The target is small ribosomal subunit protein eS17 from an unclassified Candidatus Micrarchaeota, or possibly one domain of it: MGRVKGTHLKRMAKQLVKGHSSSFTEDFDKNKRKIDELKIVGESKTERNKLAGAVTSLKRTAKRVREAREKESA

The starting design is a minibinder of 88 residues: SDFFDEVGEELKENFRRMSSENEAKRYARRVFEDDKDDANLMVSLVEKYFKNGMSEDEADKAAESFSDFDEDIARPFLHALIEVWNSR

Predicted complex (target, then binder):
Amino acid sequence: MGRVKGTHLKRMAKQLVKGHSSSFTEDFDKNKRKIDELKIVGESKTERNKLAGAVTSLKRTAKRVREAREKESA
Amino acid sequence: SDFFDEVGEELKENFRRMSSENEAKRYARRVFEDDKDDANLMVSLVEKYFKNGMSEDEADKAAESFSDFDEDIARPFLHALIEVWNSR
Repeated sequence: MGRVKGTHLKRMAKQLVKGHSSSFTEDFDKNKRKIDELKIVGESKTERNKLAGAVTSLKRTAKRVREAREKESA
Repeated sequence: SDFFDEVGEELKENFRRMSSENEAKRYARRVFEDDKDDANLMVSLVEKYFKNGMSEDEADKAAESFSDFDEDIARPFLHALIEVWNSR
């Protein structure tokens, strides 16, 4: 129980973006620090980094959804 | 409303501004551009929808073939496509 598995990681990331969406961004380092502040994962830097990456990926994709119309036609 | 509901509404709004299959395919490539396999998969699903139609159950099953986190965006993407174009 000292490590988040892939399925649990996905669930945690989804819960974070649902509950704290305005607190997370598309910036990995900021998200990493926010997860530290929330004390969600114990002392595991590896699991913290994985969770931050998952949250960042979700936020970046949502940004592409919003901004895809801004790309020029080729 | 939660994060994914907002994503779904933005997808619908963007689809409402489109008038062709080619626009929908280009949009799919832009949304999924970080994973080439997922981008190709979504383009093929858009083509399938325009050729044969697609139920929401079929869309849910198709979304399971995406990478772990793209699945969570692919599902609302397909639902928005179906909802917007079925109403035309």

The site is mostly helical. The target's Val17, Leu58, Ala62 and Val65 offer nonpolar surface, bordered by the positively charged Lys10, Lys14, Lys18, Arg64 and Arg66. All structures and outcomes here come from a predictive model, and no binding was measured. Each round alters the incumbent, the best design so far, and is compared with it.

What does F3I do? Phe3, in the binder's first helix, rests against the target's Val17, Leu58 and Ala62. The modelled interaction gets much weaker, and the binder cannot be placed reliably. Isoleucine is also nonpolar, but probably lacks the reach and breadth of the ring.

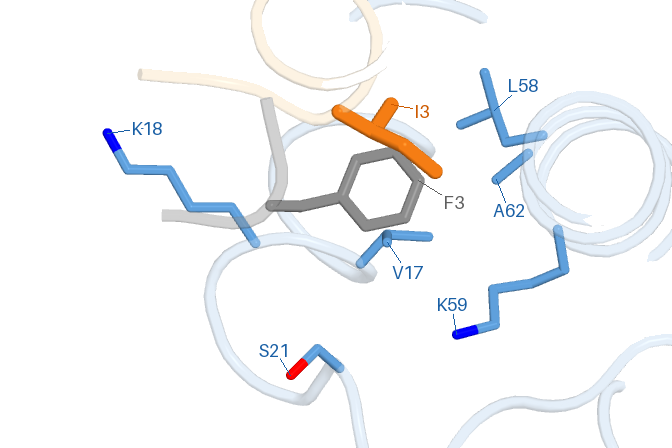
F3I near the target's Val17, Leu58 and Ala62, with the old side chain gray, the new one orange and target residues blue. Each close-up shows one of several predicted models, with close polar atoms joined by dashes; some don't hold up in repeat predictions, and the text doesn't count them.

How does D72S fare? The binder's Asp72, in helix 5, forms a salt bridge with the target's Lys14. The replacement is predicted to be tolerated, without displacing the incumbent. Serine only grazes the target's Lys10, Lys14 and Leu58, and the binder's Asp68 loses its backbone hydrogen bond to Lys10. Both lost interactions appear dispensable here.

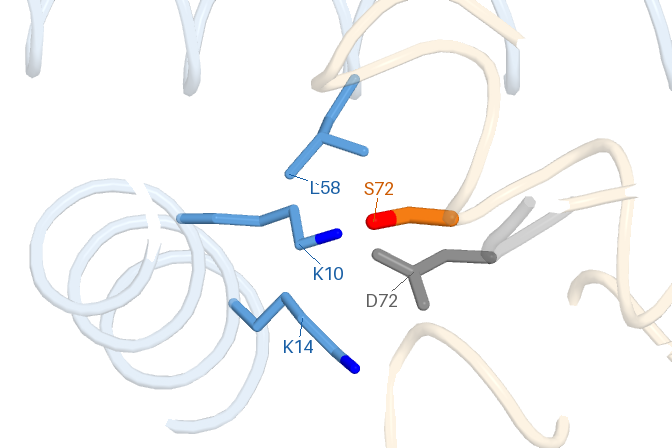
D72S with the target's Lys10, Lys14 and Leu58.

What about E33F? Glu33, in a binder loop, lies against the target's Arg64. Computed binding stays level, so the incumbent remains. The ring hardly meets Arg64, while the binder's Phe69 picks up the target's Leu9. This loop position seems to contribute little.

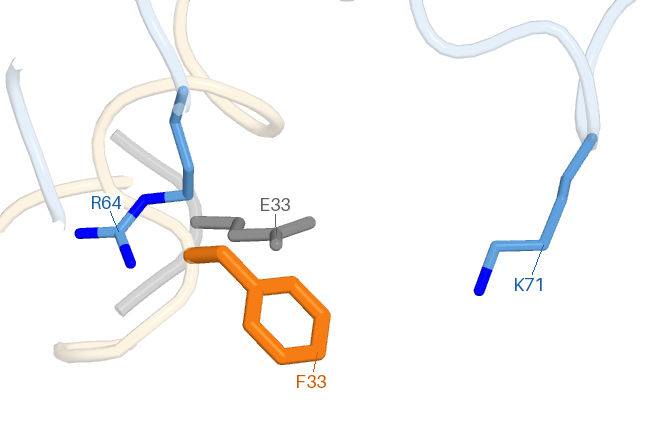
E33F beside the target's Arg64 and Lys71.

What comes of F3K? This puts a charge where the binder's Phe3 meets the target's Val17, Leu58 and Ala62. It is predicted to be severely damaging, and no dependable arrangement of the complex emerges. Lysine likely suits neither the nonpolar patch nor its positive rim.

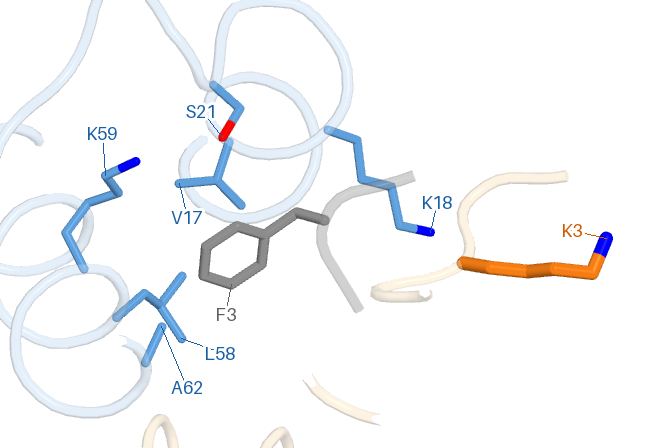
F3K, overlaid on the earlier design's pose, with the target's Val17, Leu58 and Ala62.

Does D70N change anything? The binder's Asp70, in helix 5, only brushes the target's Thr61. The variant is predicted to bind better and becomes the incumbent. Neutral asparagine sits at the fringe of the target's Thr61 and Arg64, contacts too faint to explain the gain.

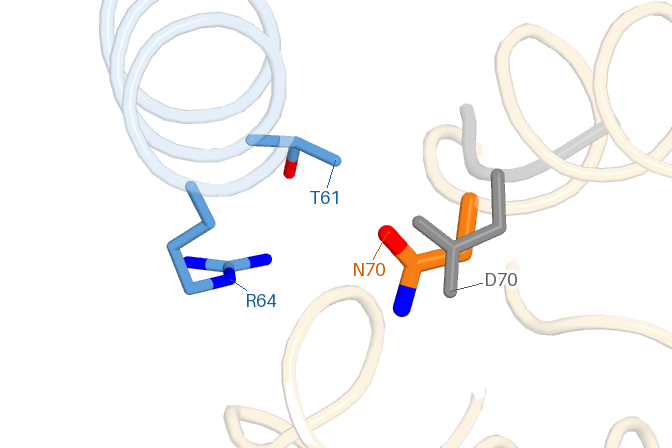
D70N near the target's Thr61 and Arg64.

Where does L11R lead? Leu11, in the binder's first helix, leans on the target's Val65. Computed binding goes down sharply, leaving the binder's position uncertain. A long, charged side chain probably disrupts the nonpolar cover over that valine.

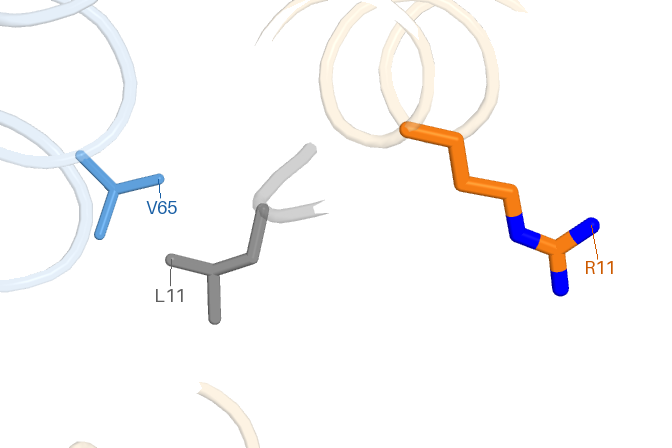
L11R, overlaid on the earlier design's pose, next to the target's Val65.

How does F69D play out? Phe69, in binder helix 5, touches the target's Lys10 and Ala54. The modelled interaction gets weaker, and phenylalanine stays. Aspartate contacts the target's Ser57 instead, which may not repay the lost packing in this design.

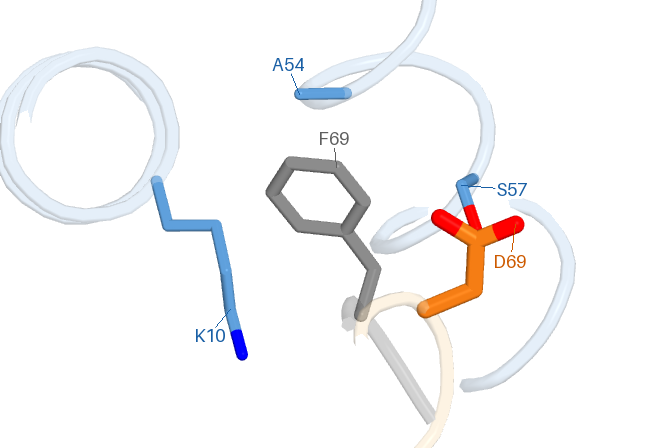
F69D among the target's Lys10, Ala54 and Ser57.

What happens with E10Y+V31M+E33P? The binder's Glu10 contacts the target's Arg66, and its Glu33 contacts Arg64. Val31, in binder helix 2, sits against the target's Val65 and hydrogen-bonds through its backbone to Arg64. The variant is predicted to bind far worse, with no trustworthy placement. Lost negative charge, a longer side chain at 31 or a stiffened loop could each contribute.

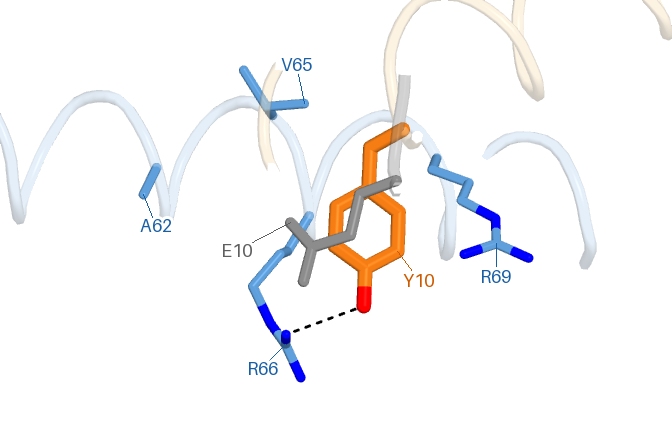
E10Y, from the combined variant, with the target's Ala62, Val65, Arg66 and Arg69.

And D2E? Asp2, just ahead of the binder's first helix, touches the target's Lys18. The replacement is predicted to be damaging and is dropped. Glutamate keeps that contact and even forms a salt bridge with the lysine, so the contacts do not account for the loss.

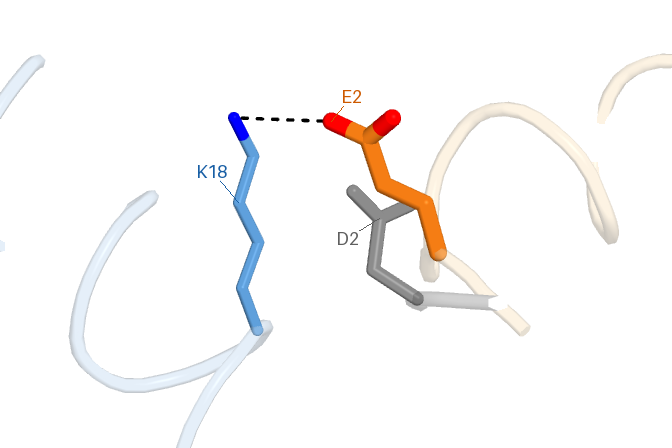
D2E beside the target's Lys18.

What is the effect of R30Y+S65E+P76L? Arg30, in binder helix 2, lies along the target's Ala68 and Lys71, while the binder's Ser65 and Pro76, in helices 4 and 5, make no lasting target contact. Computed binding goes up, and all three replacements enter the incumbent.

Tyr30 nestles against the target's Arg64 and Glu67, with a backbone hydrogen bond to Arg64 and a hydrogen bond to Glu67. Glu65 and Leu76 stay clear of the target. The new contacts may help, but so might a more favorable overall charge or removing a proline from a helix, and the credit cannot be divided.

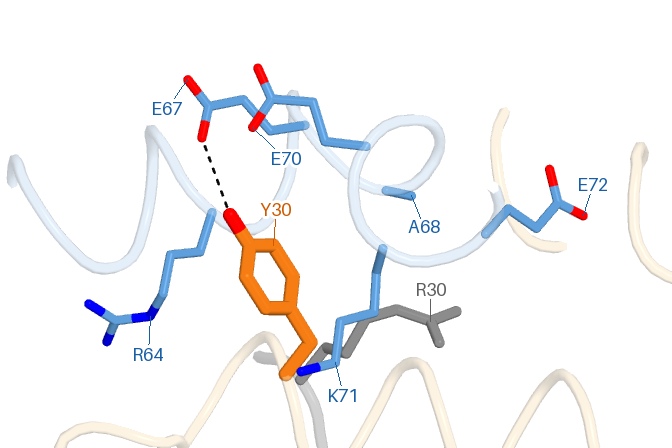
R30Y, from the combined variant, with the target's Arg64, Glu67, Ala68 and Lys71.

How does E10R+E23Q+I73L turn out? The binder's Glu10 touches the target's Arg66, its Glu23 sits near the target's like-charged Glu72, and its Ile73 meets Thr61. The modelled interaction gets far weaker.

Arg10 now contacts the target's Val65 and Arg66, Gln23 makes no stable contact, and Leu73 keeps Thr61. Although the binder's Tyr30 gains the target's Ala68, its Phe4 loses Val17 and Lys18, and its Tyr27 loses a hydrogen bond to the Val65 backbone. Repulsion between Arg10 and Arg66 is plausible but not isolated.

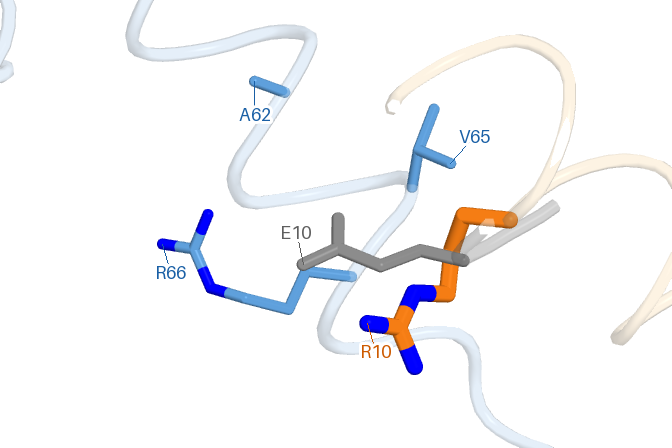
E10R, from the combined variant, near the target's Ala62, Val65 and Arg66.

What does F3H bring? The binder's Phe3 still spans the target's Val17, Leu58 and Ala62. Computed binding goes down steeply. Histidine retains only Val17, and although the binder's Arg17 is no longer close to the target's like-charged Arg69, the smaller, more polar ring probably covers the patch too poorly.

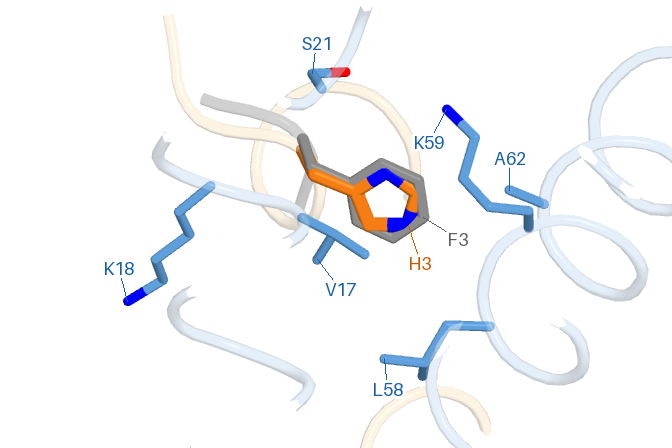
H3 of the F3H variant and the original ring, with the target's Val17, Leu58 and Ala62.

What follows from F3Y+V31I+E33Y? The binder's Phe3 covers that same patch, its Val31 engages the target's Arg64 and Val65, and its Glu33 touches Arg64. Together the replacements are predicted to be highly damaging.

Tyr3 keeps the ring's contacts and hydrogen-bonds to the target's Leu58 backbone. Ile31 adds packing against Arg64, which Tyr33 scarcely reaches. However, the binder's Tyr27 loses its hydrogen bond to the target's Val65, and its Asp34 loses packing against Arg64. Extra bulk may shift the fit, though no single replacement can be blamed.

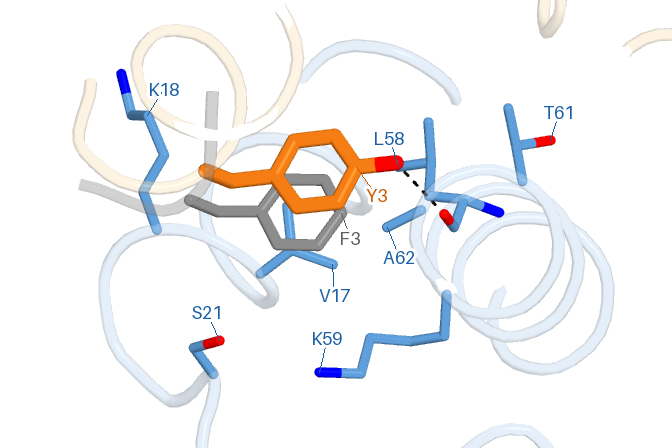
F3Y, from the combined variant, with the target's Val17, Leu58, Thr61 and Ala62.

How does Y27W compare? Tyr27, in binder helix 2, contacts the target's Val65 and Ala68 and hydrogen-bonds to the Val65 backbone. The variant is predicted to bind worse. Tryptophan preserves the packing but not the hydrogen bond, suggesting that the tyrosine hydroxyl matters.

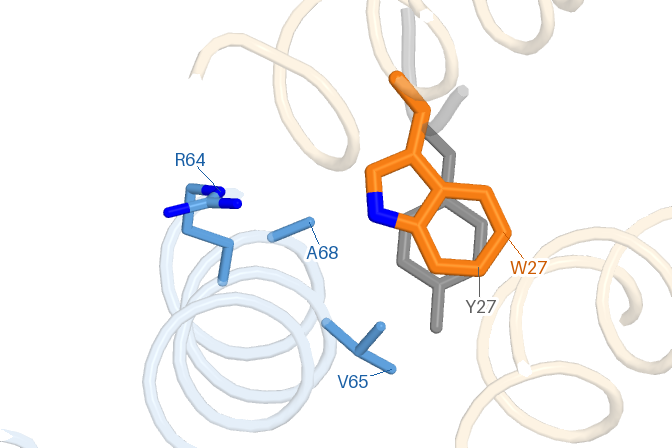
Y27W with the target's Arg64, Val65 and Ala68.

What does I73F amount to? Ile73, in binder helix 5, abuts the target's Thr61. The modelled interaction is essentially unchanged, and isoleucine stays. The ring also reaches the target's Leu58 and Ala62, but the binder's Phe4 loses Val17 and Leu58, and its Asp72 loses packing against Lys14. Gains and losses may cancel.

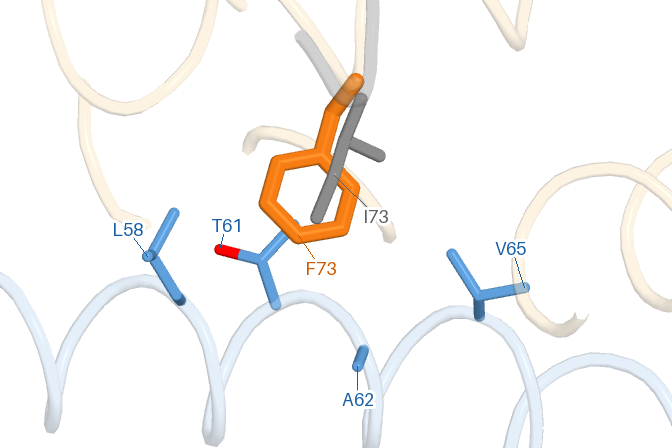
I73F among the target's Leu58, Thr61, Ala62 and Val65.

And what of E71Y? Glu71, in binder helix 5, makes a salt bridge with the target's Lys10. Computed binding goes down. Tyrosine only skims the lysine, and the binder's Asp68 takes over the salt bridge, apparently without making up for the glutamate.

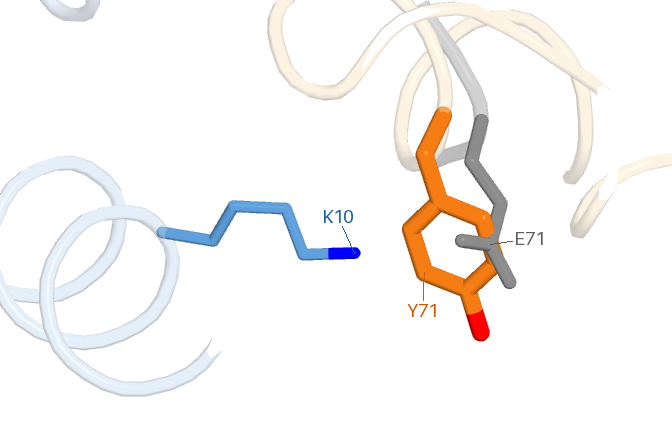
E71Y beside the target's Lys10.

What results from D2Q? The binder's Asp2 lies against the target's Lys18. The modelled interaction gets weaker. Glutamine holds no consistent contact, and the binder's Ser1 meets Lys18 instead. Since glutamate also loses ground, charge alone is an unlikely explanation; the short aspartate may better stabilize the start of the helix.

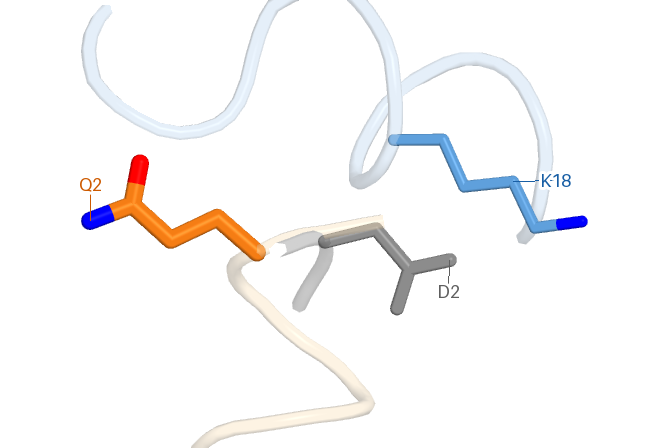
D2Q beside the target's Lys18.

How does F69D fare in the present incumbent? The binder's Phe69 now touches the target's Ala54 and Ser57, and no longer Lys10. The replacement is predicted to be advantageous and is kept. Aspartate again contacts Ser57, so its own contacts do not explain the reversal. With R30Y+S65E+P76L in place, the ring may have less to offer than a negative charge near a lysine-rich surface.

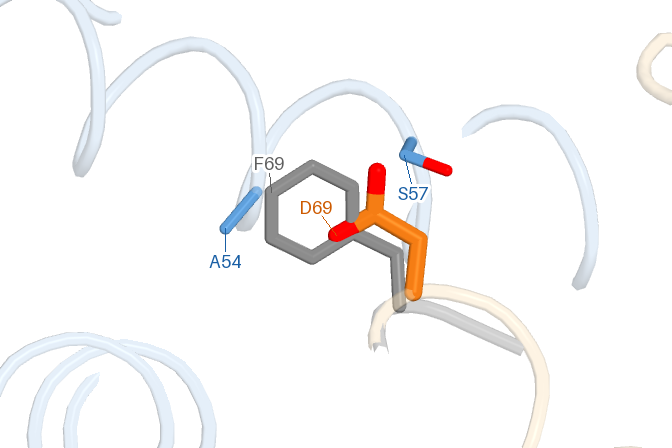
F69D with the target's Ala54 and Ser57.

The best design overall carries R30Y+S65E+F69D+D70N+P76L and is predicted to bind far better than the start, with a confidently modelled interface: SDFFDEVGEELKENFRRMSSENEAKRYARYVFEDDKDDANLMVSLVEKYFKNGMSEDEADKAAEEFSDDNEDIARLFLHALIEVWNSR

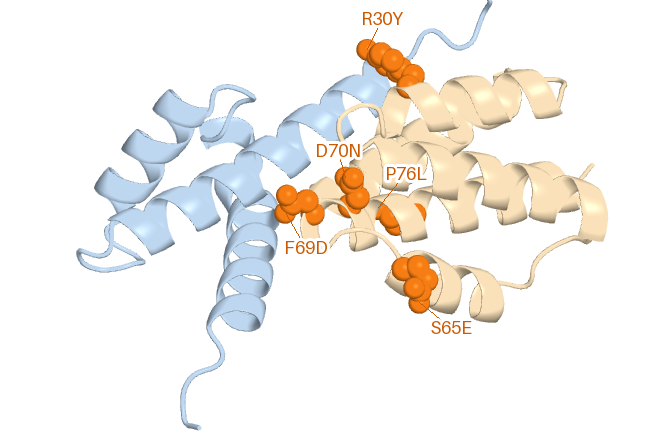
The final complex, with the target pale blue, the binder pale orange and side chains that differ from the start as orange spheres.

So what does this target want from a binder? The predictions favor nonpolar cover for its Val17, Leu58, Ala62 and Val65, supplied by the binder's Phe3, Phe4, Val7, Leu11, Val31 and Ile73. Position 3 does best with phenylalanine, while 73 accepts isoleucine or phenylalanine. They also favor tyrosine at binder position 27, which, like Asn14, hydrogen-bonds to the target's Val65 backbone. The binder's Tyr30, Val31 and Asp34 hold the target's Arg64, though Tyr30 is tested only alongside other replacements.

Around the positive rim, the predictions favor the binder's Asp2 by the target's Lys18 and its Glu71 by Lys10. Acids are not needed everywhere: binder positions 33 and 72 tolerate losing theirs, 70 prefers asparagine, and aspartate at 69 helps only in the later design. The predictions argue against smaller or polar side chains at 3, positive charge at 3 or 11, and losing the hydroxyl at 27.